Q: Which surface of the target does this binder cover? The target is bacteriophage lambda head decoration protein D from Seleniivibrio, and the binder is a 77-residue helical minibinder.

Target sequence: MATVNGVVGTQTITGKTVTDGRHPAVIRTMEFASGAGIIRAGEIIALSTAGKAVSFDPAASDSKKTPVGVCIQDIDTAKDTAGSVAVHGTVMKKSLTVKGTEASSADIAALEANTPVWVY

Starting binder sequence: SVNALMKELMDLVYEGAPGKSPEDRAAMEALDDLGYDLTRESHLVAEAGDGPATAAKDREVMAVLRRAIREVRAYLQ

Co-folded model of the target and the binder:
Amino acid sequence: MATVNGVVGTQTITGKTVTDGRHPAVIRTMEFASGAGIIRAGEIIALSTAGKAVSFDPAASDSKKTPVGVCIQDIDTAKDTAGSVAVHGTVMKKSLTVKGTEASSADIAALEANTPVWVY
Amino acid sequence: SVNALMKELMDLVYEGAPGKSPEDRAAMEALDDLGYDLTRESHLVAEAGDGPATAAKDREVMAVLRRAIREVRAYLQ
């Protein structure tokens, strides 16, 4: 993908809306760890020690415990490892997940403490 | 921090503006927009990796954010 998706309007191709539109998101294309399975839009993202995008893991003892953004479209890492991550802007609380489960208050606090991504 | 102050500003505007006149809501949202733009500028400076420039920009942006918060709170009284 040659473009930054933060310029386009409402994205609906994969269904789920993550950003709320009040403050436009900055979207970055990130390289996801191969074999990480299917990561859904709304998943909070961290970096592996190899610098690859993976699901945020609040129980990790390494870089995976530190959020860097929120995945904005589904990605099947078995098929393609390039995925779009919101790294700045406002996102909807109801859309956020951690390891596929609704994000807790603590997960949201970790995201807002470590990124310029704010949850509403 | 810049992020913490911006969150405070956004919280005040998101929670408080819907109950206000259209003119007051627009003024509060303009302050919120200004804060957001400056916060993004501070993050772009930080990405360039110059520590002294980042610290100087953060101080400047935090001063504006504190003023914006004070002004928004005045609308909420």

A: The binder's first two helices cover a patch of target strands bearing Val26, His88, Trp118 and Tyr120, plus a neighbouring loop with Asp20, Arg22 and His23. All structures and binding effects here are computed, not measured.

Q: How does Y14R rate: helpful, harmful or neutral?

A: Helpful, with a large predicted gain. Tyr14, on the binder's first helix, hydrogen-bonds to target Asp20 and rests against Arg22 and Tyr120. Arginine keeps that packing, forms a salt bridge with Asp20 and adds hydrogen bonds to target His23 and Thr90. Pairing opposite charges probably contributes, and this variant becomes the running best.

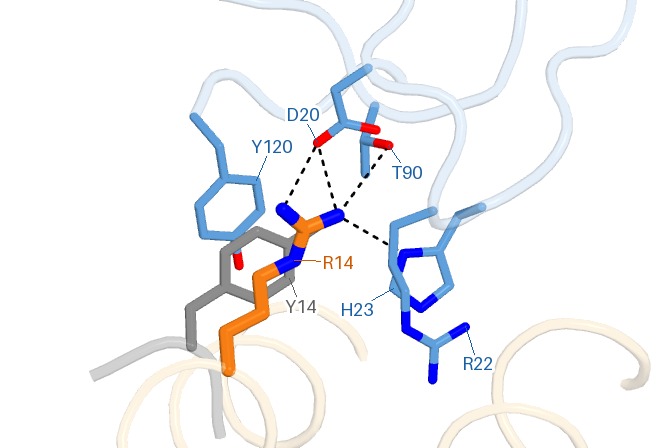
Y14R is shown with the old side chain gray, the new one orange, and target Asp20, Arg22, His23, Thr90 and Tyr120 blue. These views use one predicted model apiece and draw its polar contacts as dashes; some don't hold up in repeat predictions, and the text doesn't count them.

Q: In which direction does R40V move binding, if any?

A: Upward: predicted binding improves, and Val40 is kept. On the second helix, both arginine and valine lie against target Val26 and His88. A compact hydrophobic side chain may suit that spot better than a long charged one, though contacts also shift elsewhere.

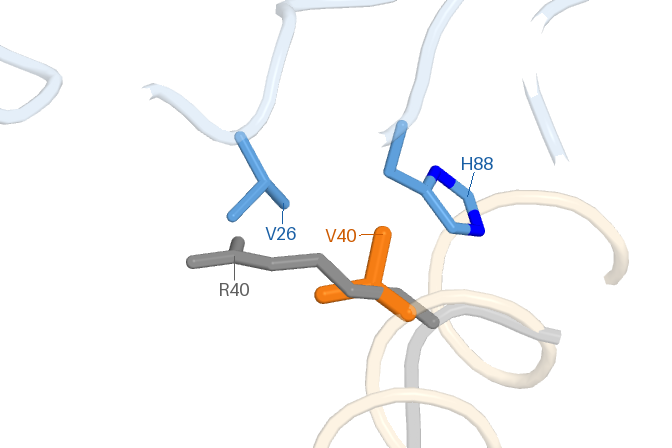
R40V is shown beside target Val26 and His88.

Q: Would D32Y disrupt binding?

A: Yes, severely, according to the prediction. Asp32, on the second helix, makes a salt bridge with target Arg22 and a hydrogen bond to His23. With tyrosine, the binder cannot be placed reliably, so lost charge and added bulk are only plausible causes. Asp32 stays.

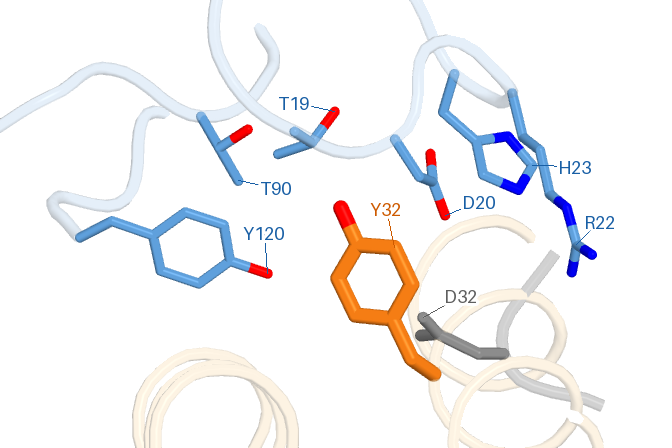
D32Y is shown with target Asp20, Arg22 and His23.

Q: True or false: compared with the running best, K7V changes binding very little.

A: False; predicted binding deteriorates sharply. The binder's Lys7 reaches from the first helix to pair with target Glu112 and lean on Trp118. Valine has neither the charge nor the reach, which may explain the loss, although the variant's pose is uncertain. It is dropped.

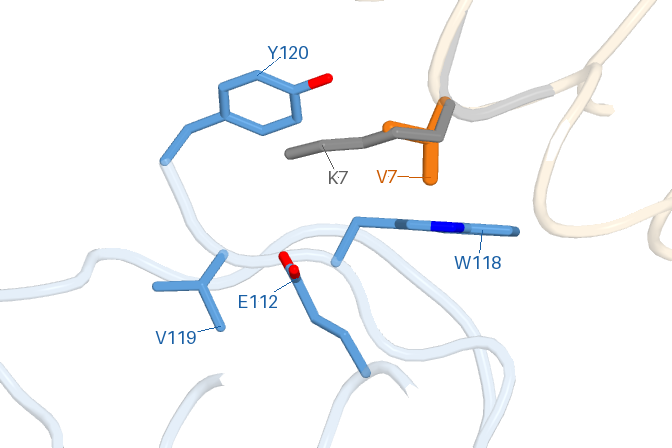
K7V is laid onto the earlier pose, near target Glu112 and Trp118.

Q: Does R14E+Y36W hurt or help?

A: It is predicted to hurt badly, and is discarded. Glu14 would put a negative charge near target Asp20. Tyr36, on the binder's second helix, nestles among target His23, Pro24, His88, Gly89 and Trp118, where tryptophan may not fit. No dependable pose emerges, and neither mutation can be blamed separately.

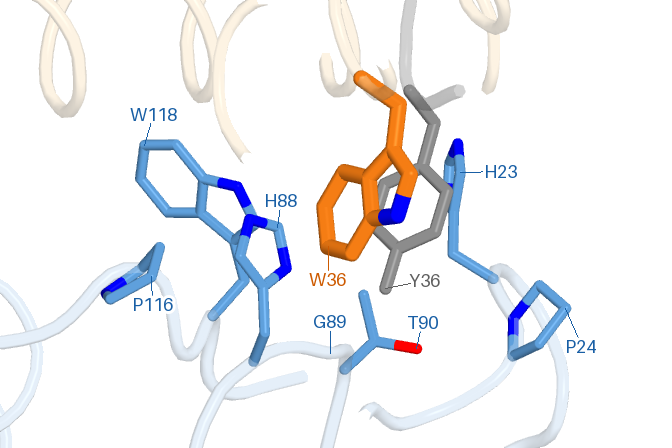
Y36W is shown among target His23, Pro24, His88 and Trp118.

Q: Is K7R+E15D worse at binding than the running best?

A: No, it is predicted to be better, and both mutations carry forward. Arg7 retains the contacts with target Glu112 and Trp118, adding packing and a hydrogen bond with Tyr120. Position 15, also on the first helix, makes no lasting target contact either way. The contacts point toward Arg7, but this pair does not isolate its effect.

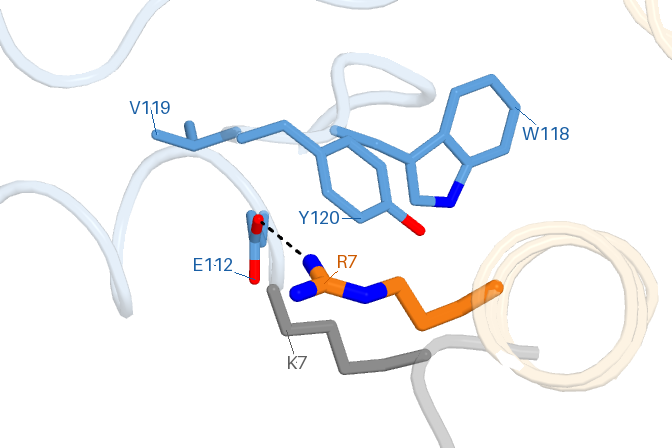
K7R is shown with target Glu112, Trp118 and Tyr120.

Q: How would you rate M10R+R14Q?

A: Very harmful in the prediction, so it is set aside. The first helix's Met10 sits against target His23, Thr90, Trp118 and Tyr120, a largely aromatic site that may resist a buried charge. Gln14 also gives up the charge that pairs with target Asp20. Either could matter, and the pose is too uncertain to tell.

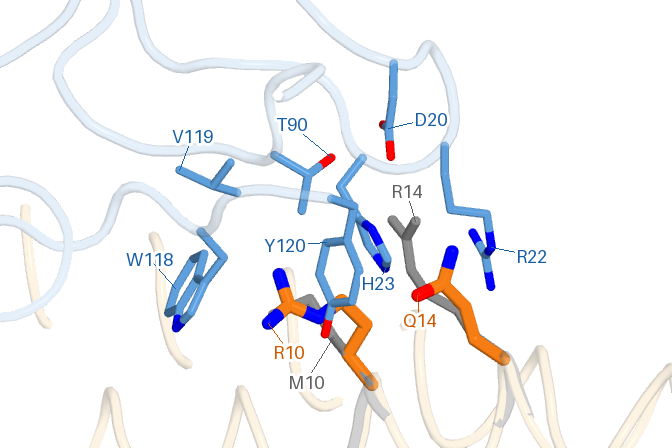
M10R+R14Q is laid onto the earlier pose, near target Asp20, His23, Trp118 and Tyr120.

Q: Which way does binding go with R14Y?

A: Downward, by a large predicted margin. The restored tyrosine touches target Arg22 and hydrogen-bonds to its backbone, but the links to Asp20, His23 and Tyr120 disappear. Binder Asp32 and Asp33 also lose their salt bridges to Arg22, suggesting a disturbance across the loop. Arg14 stays.

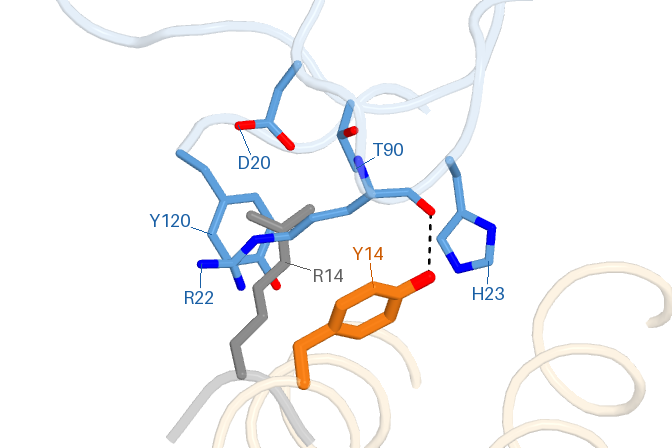
R14Y is shown with target Asp20, Arg22 and His23.

Q: Would Y36N disrupt binding?

A: Yes, a large loss is predicted, so Tyr36 remains. Its ring packs broadly against the target, and it hydrogen-bonds to the backbone of target Pro24. Asparagine is polar but probably too short to do both jobs; its own contacts cannot be modelled with confidence.

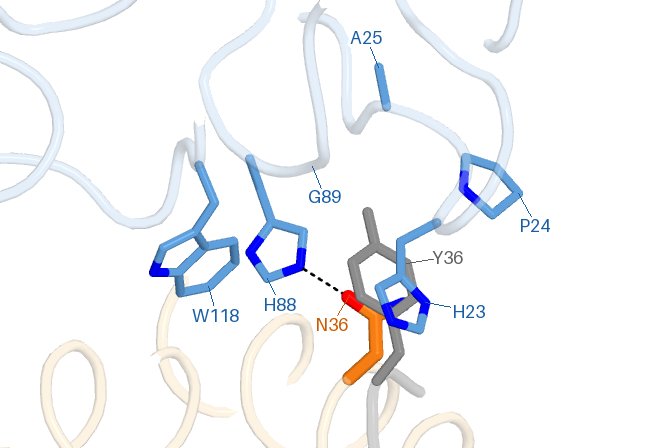
Y36N is shown among target His23, Pro24, His88 and Trp118.

Q: True or false: N3V+M10T makes little difference to binding.

A: False; predicted binding falls steeply, and neither is kept. On the first helix, Val3 still touches target Pro116 and Trp118 but loses Asn3's hydrogen bonds to Trp118 and the Thr115 backbone. Thr10 keeps target His23 and Tyr120 but no longer reaches Thr90 or Trp118. Both losses may contribute.

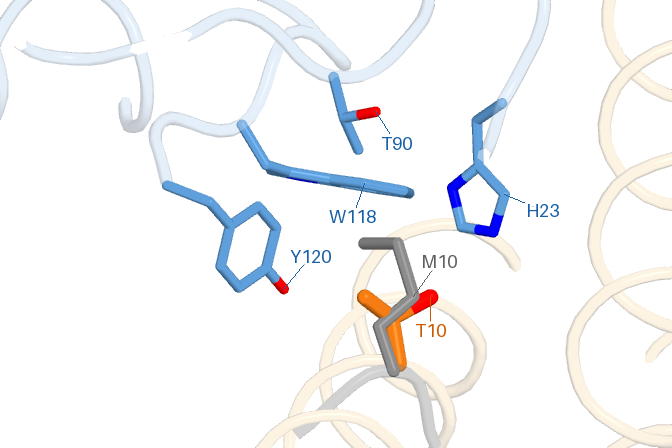
M10T is shown with target His23, Thr90, Trp118 and Tyr120.

Q: Say whether D33G+E41D hurts or helps.

A: It hurts predicted binding greatly and is rejected. Gly33 loses the salt bridge to target Arg22, and glycine may also loosen the second helix. Position 41, further along that helix, has no stable target contact before or after, though its effect cannot be excluded.

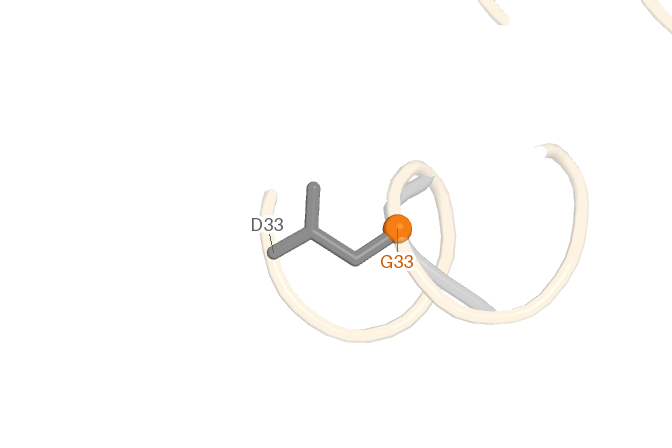
D33G is shown with the old binder laid onto the new pose and no target residue close enough to draw.

Q: Is D33Q worse than the running best?

A: Yes, predicted binding is far worse. Glutamine suits helices, yet it too loses the bridge to target Arg22, while binder Arg14 now sits close to that like charge. This suggests Asp33 helps balance neighbouring positive charges, and it is retained.

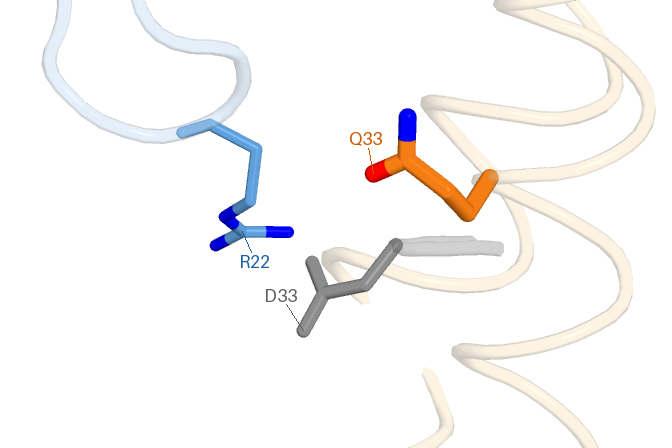
D33Q is shown beside target Arg22.

Q: Is H43F helpful, harmful or neutral?

A: Helpful: modelled binding improves, making this the running best. His43, on the second helix, contacts target Val87, His88 and Pro116. Phenylalanine keeps those and reaches Val26 too. Its nonpolar ring seems a better match for this mostly hydrophobic patch.

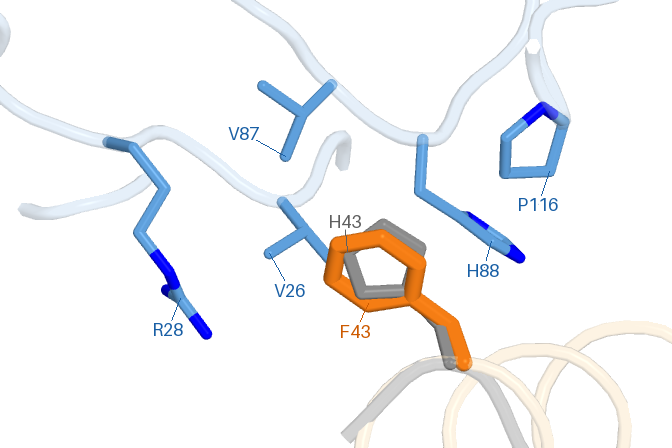
H43F is shown among target Val26, Val87, His88 and Pro116.

Q: Does E29D shift binding in either direction?

A: No clear shift is predicted. Glu29, on the second helix, rests against target Arg22 and hydrogen-bonds to it through the binder backbone. Asp29 makes a salt bridge instead, apparently an even trade. The running best keeps Glu29.

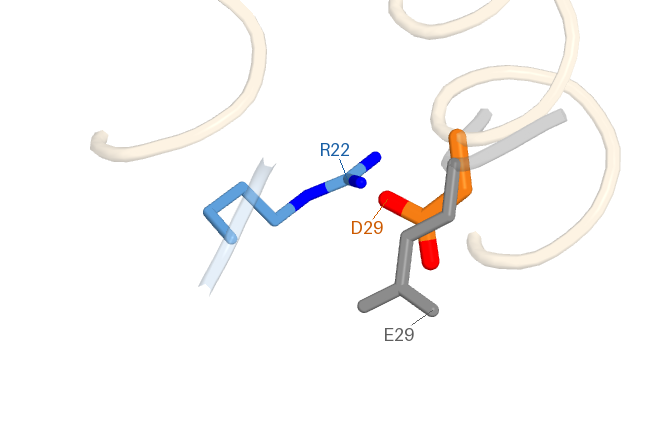
E29D is shown beside target Arg22.

Q: Would R7K disrupt binding?

A: No, computed binding looks undisturbed. Lysine loses the hydrogen bond to target Tyr120 but preserves the Glu112 salt bridge, the aromatic packing and a bond to the Val119 backbone. Either long, positive side chain seems to serve, which cautions against crediting the earlier paired gain to arginine alone. Arg7 stays.

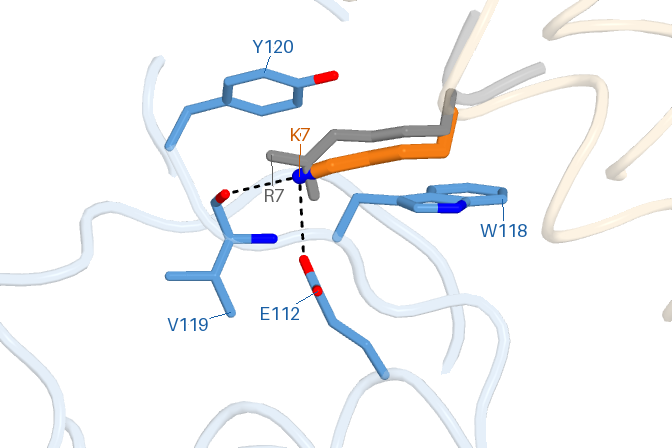
R7K is shown with target Glu112, Trp118, Val119 and Tyr120.

Q: True or false: with Phe43 now in the binder, R14Y changes binding very little.

A: False; predicted binding deteriorates, though less than before. Tyrosine keeps the packing against target Arg22 and Tyr120 but offers Asp20 only a hydrogen bond in place of a salt bridge. The charge pair again appears valuable, and Arg14 remains.

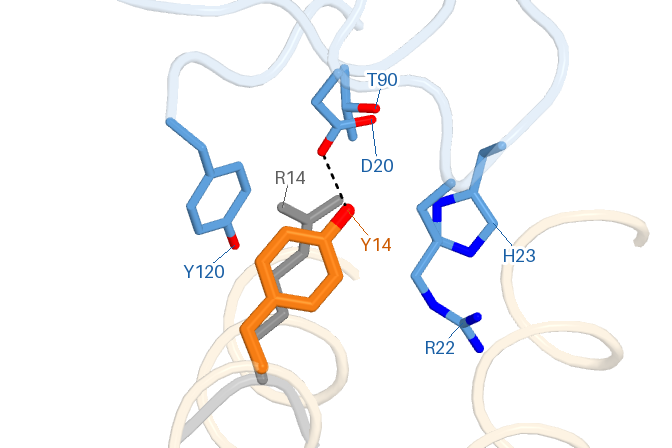
R14Y is shown with target Asp20, Arg22 and Tyr120.

Q: Does N3S hurt or help?

A: It is expected to hurt a great deal, so Asn3 stays. Serine keeps the backbone hydrogen bond to target Trp118 and adds another, but loses the packing against Pro116 and Trp118. Binder Thr39 also loses its bonds to target His88. Asparagine may offer a useful combination of size and polarity.

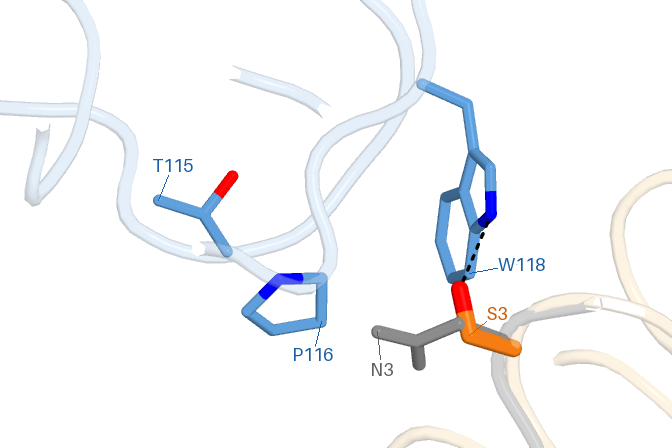
N3S is shown with target Thr115, Pro116 and Trp118.

Q: Is D58E worse at binding than the running best?

A: No, they are predicted to be comparable. Position 58 lies on the third helix, where neither acid holds a target contact, so the extra length probably matters little. The mutation is not adopted.

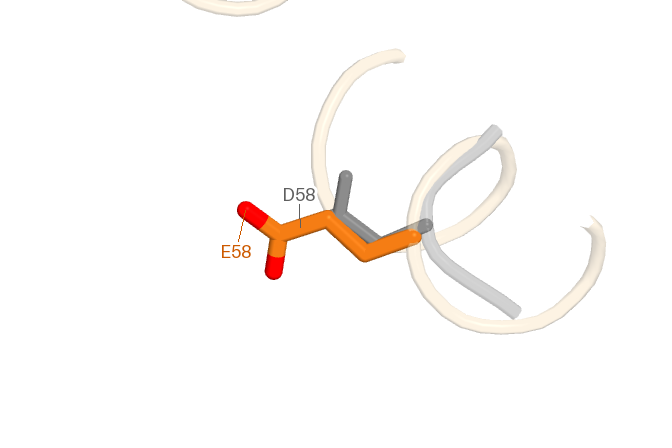
D58E is shown with no target residue near enough to draw.

Q: How does R7K+R14E rate?

A: Harmful to predicted binding, and it is not kept. Lys7 preserves most of arginine's contacts. Glu14 abandons target Asp20 and Tyr120 and pairs with Arg22, which loses its bridge to binder Asp33. Since R7K alone is about neutral, Glu14 is the likelier cause.

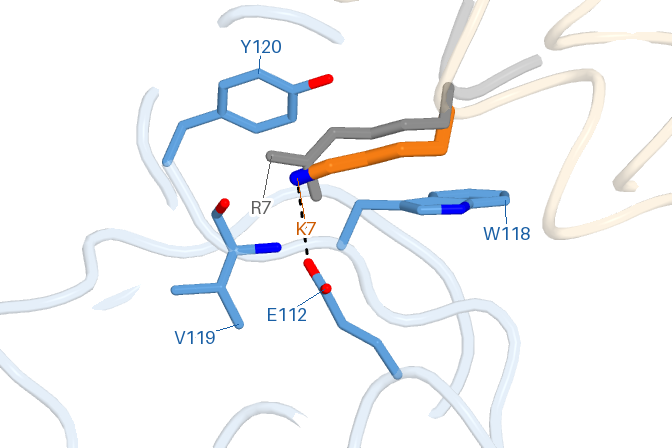
R7K is shown with target Glu112, Trp118 and Tyr120.

Q: Which design is best overall?

A: The one carrying K7R+Y14R+E15D+R40V+H43F. It is predicted to bind far better than the start, with a confidently modelled interface.

Final binder sequence: SVNALMRELMDLVRDGAPGKSPEDRAAMEALDDLGYDLTVESFLVAEAGDGPATAAKDREVMAVLRRAIREVRAYLQ

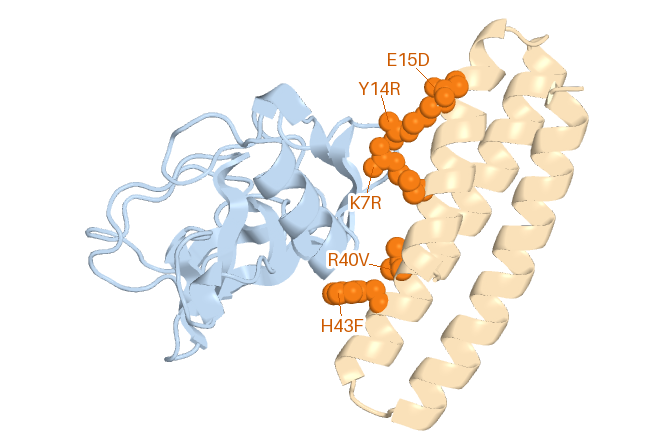
The final complex is shown with the target pale blue, the binder pale orange and the changed side chains as orange spheres.

Q: What does this target want from a binder?

A: At the target's loop, the predictions favor complementary charges: binder Arg14 facing Asp20, and binder Asp32 and Asp33 facing Arg22 and His23. Around target Trp118 and Tyr120, they favor the binder's Asn3, Met10 and Tyr36, with arginine or lysine at position 7 reaching target Glu112. Near target Val26 and His88, they favor nonpolar side chains such as Val40 and Phe43.

They argue against removing the acids at binder positions 32 and 33, replacing Arg14, or shrinking positions 3, 7 and 36. A charged or short polar residue at position 10 also looks risky, although that evidence comes only from paired mutations.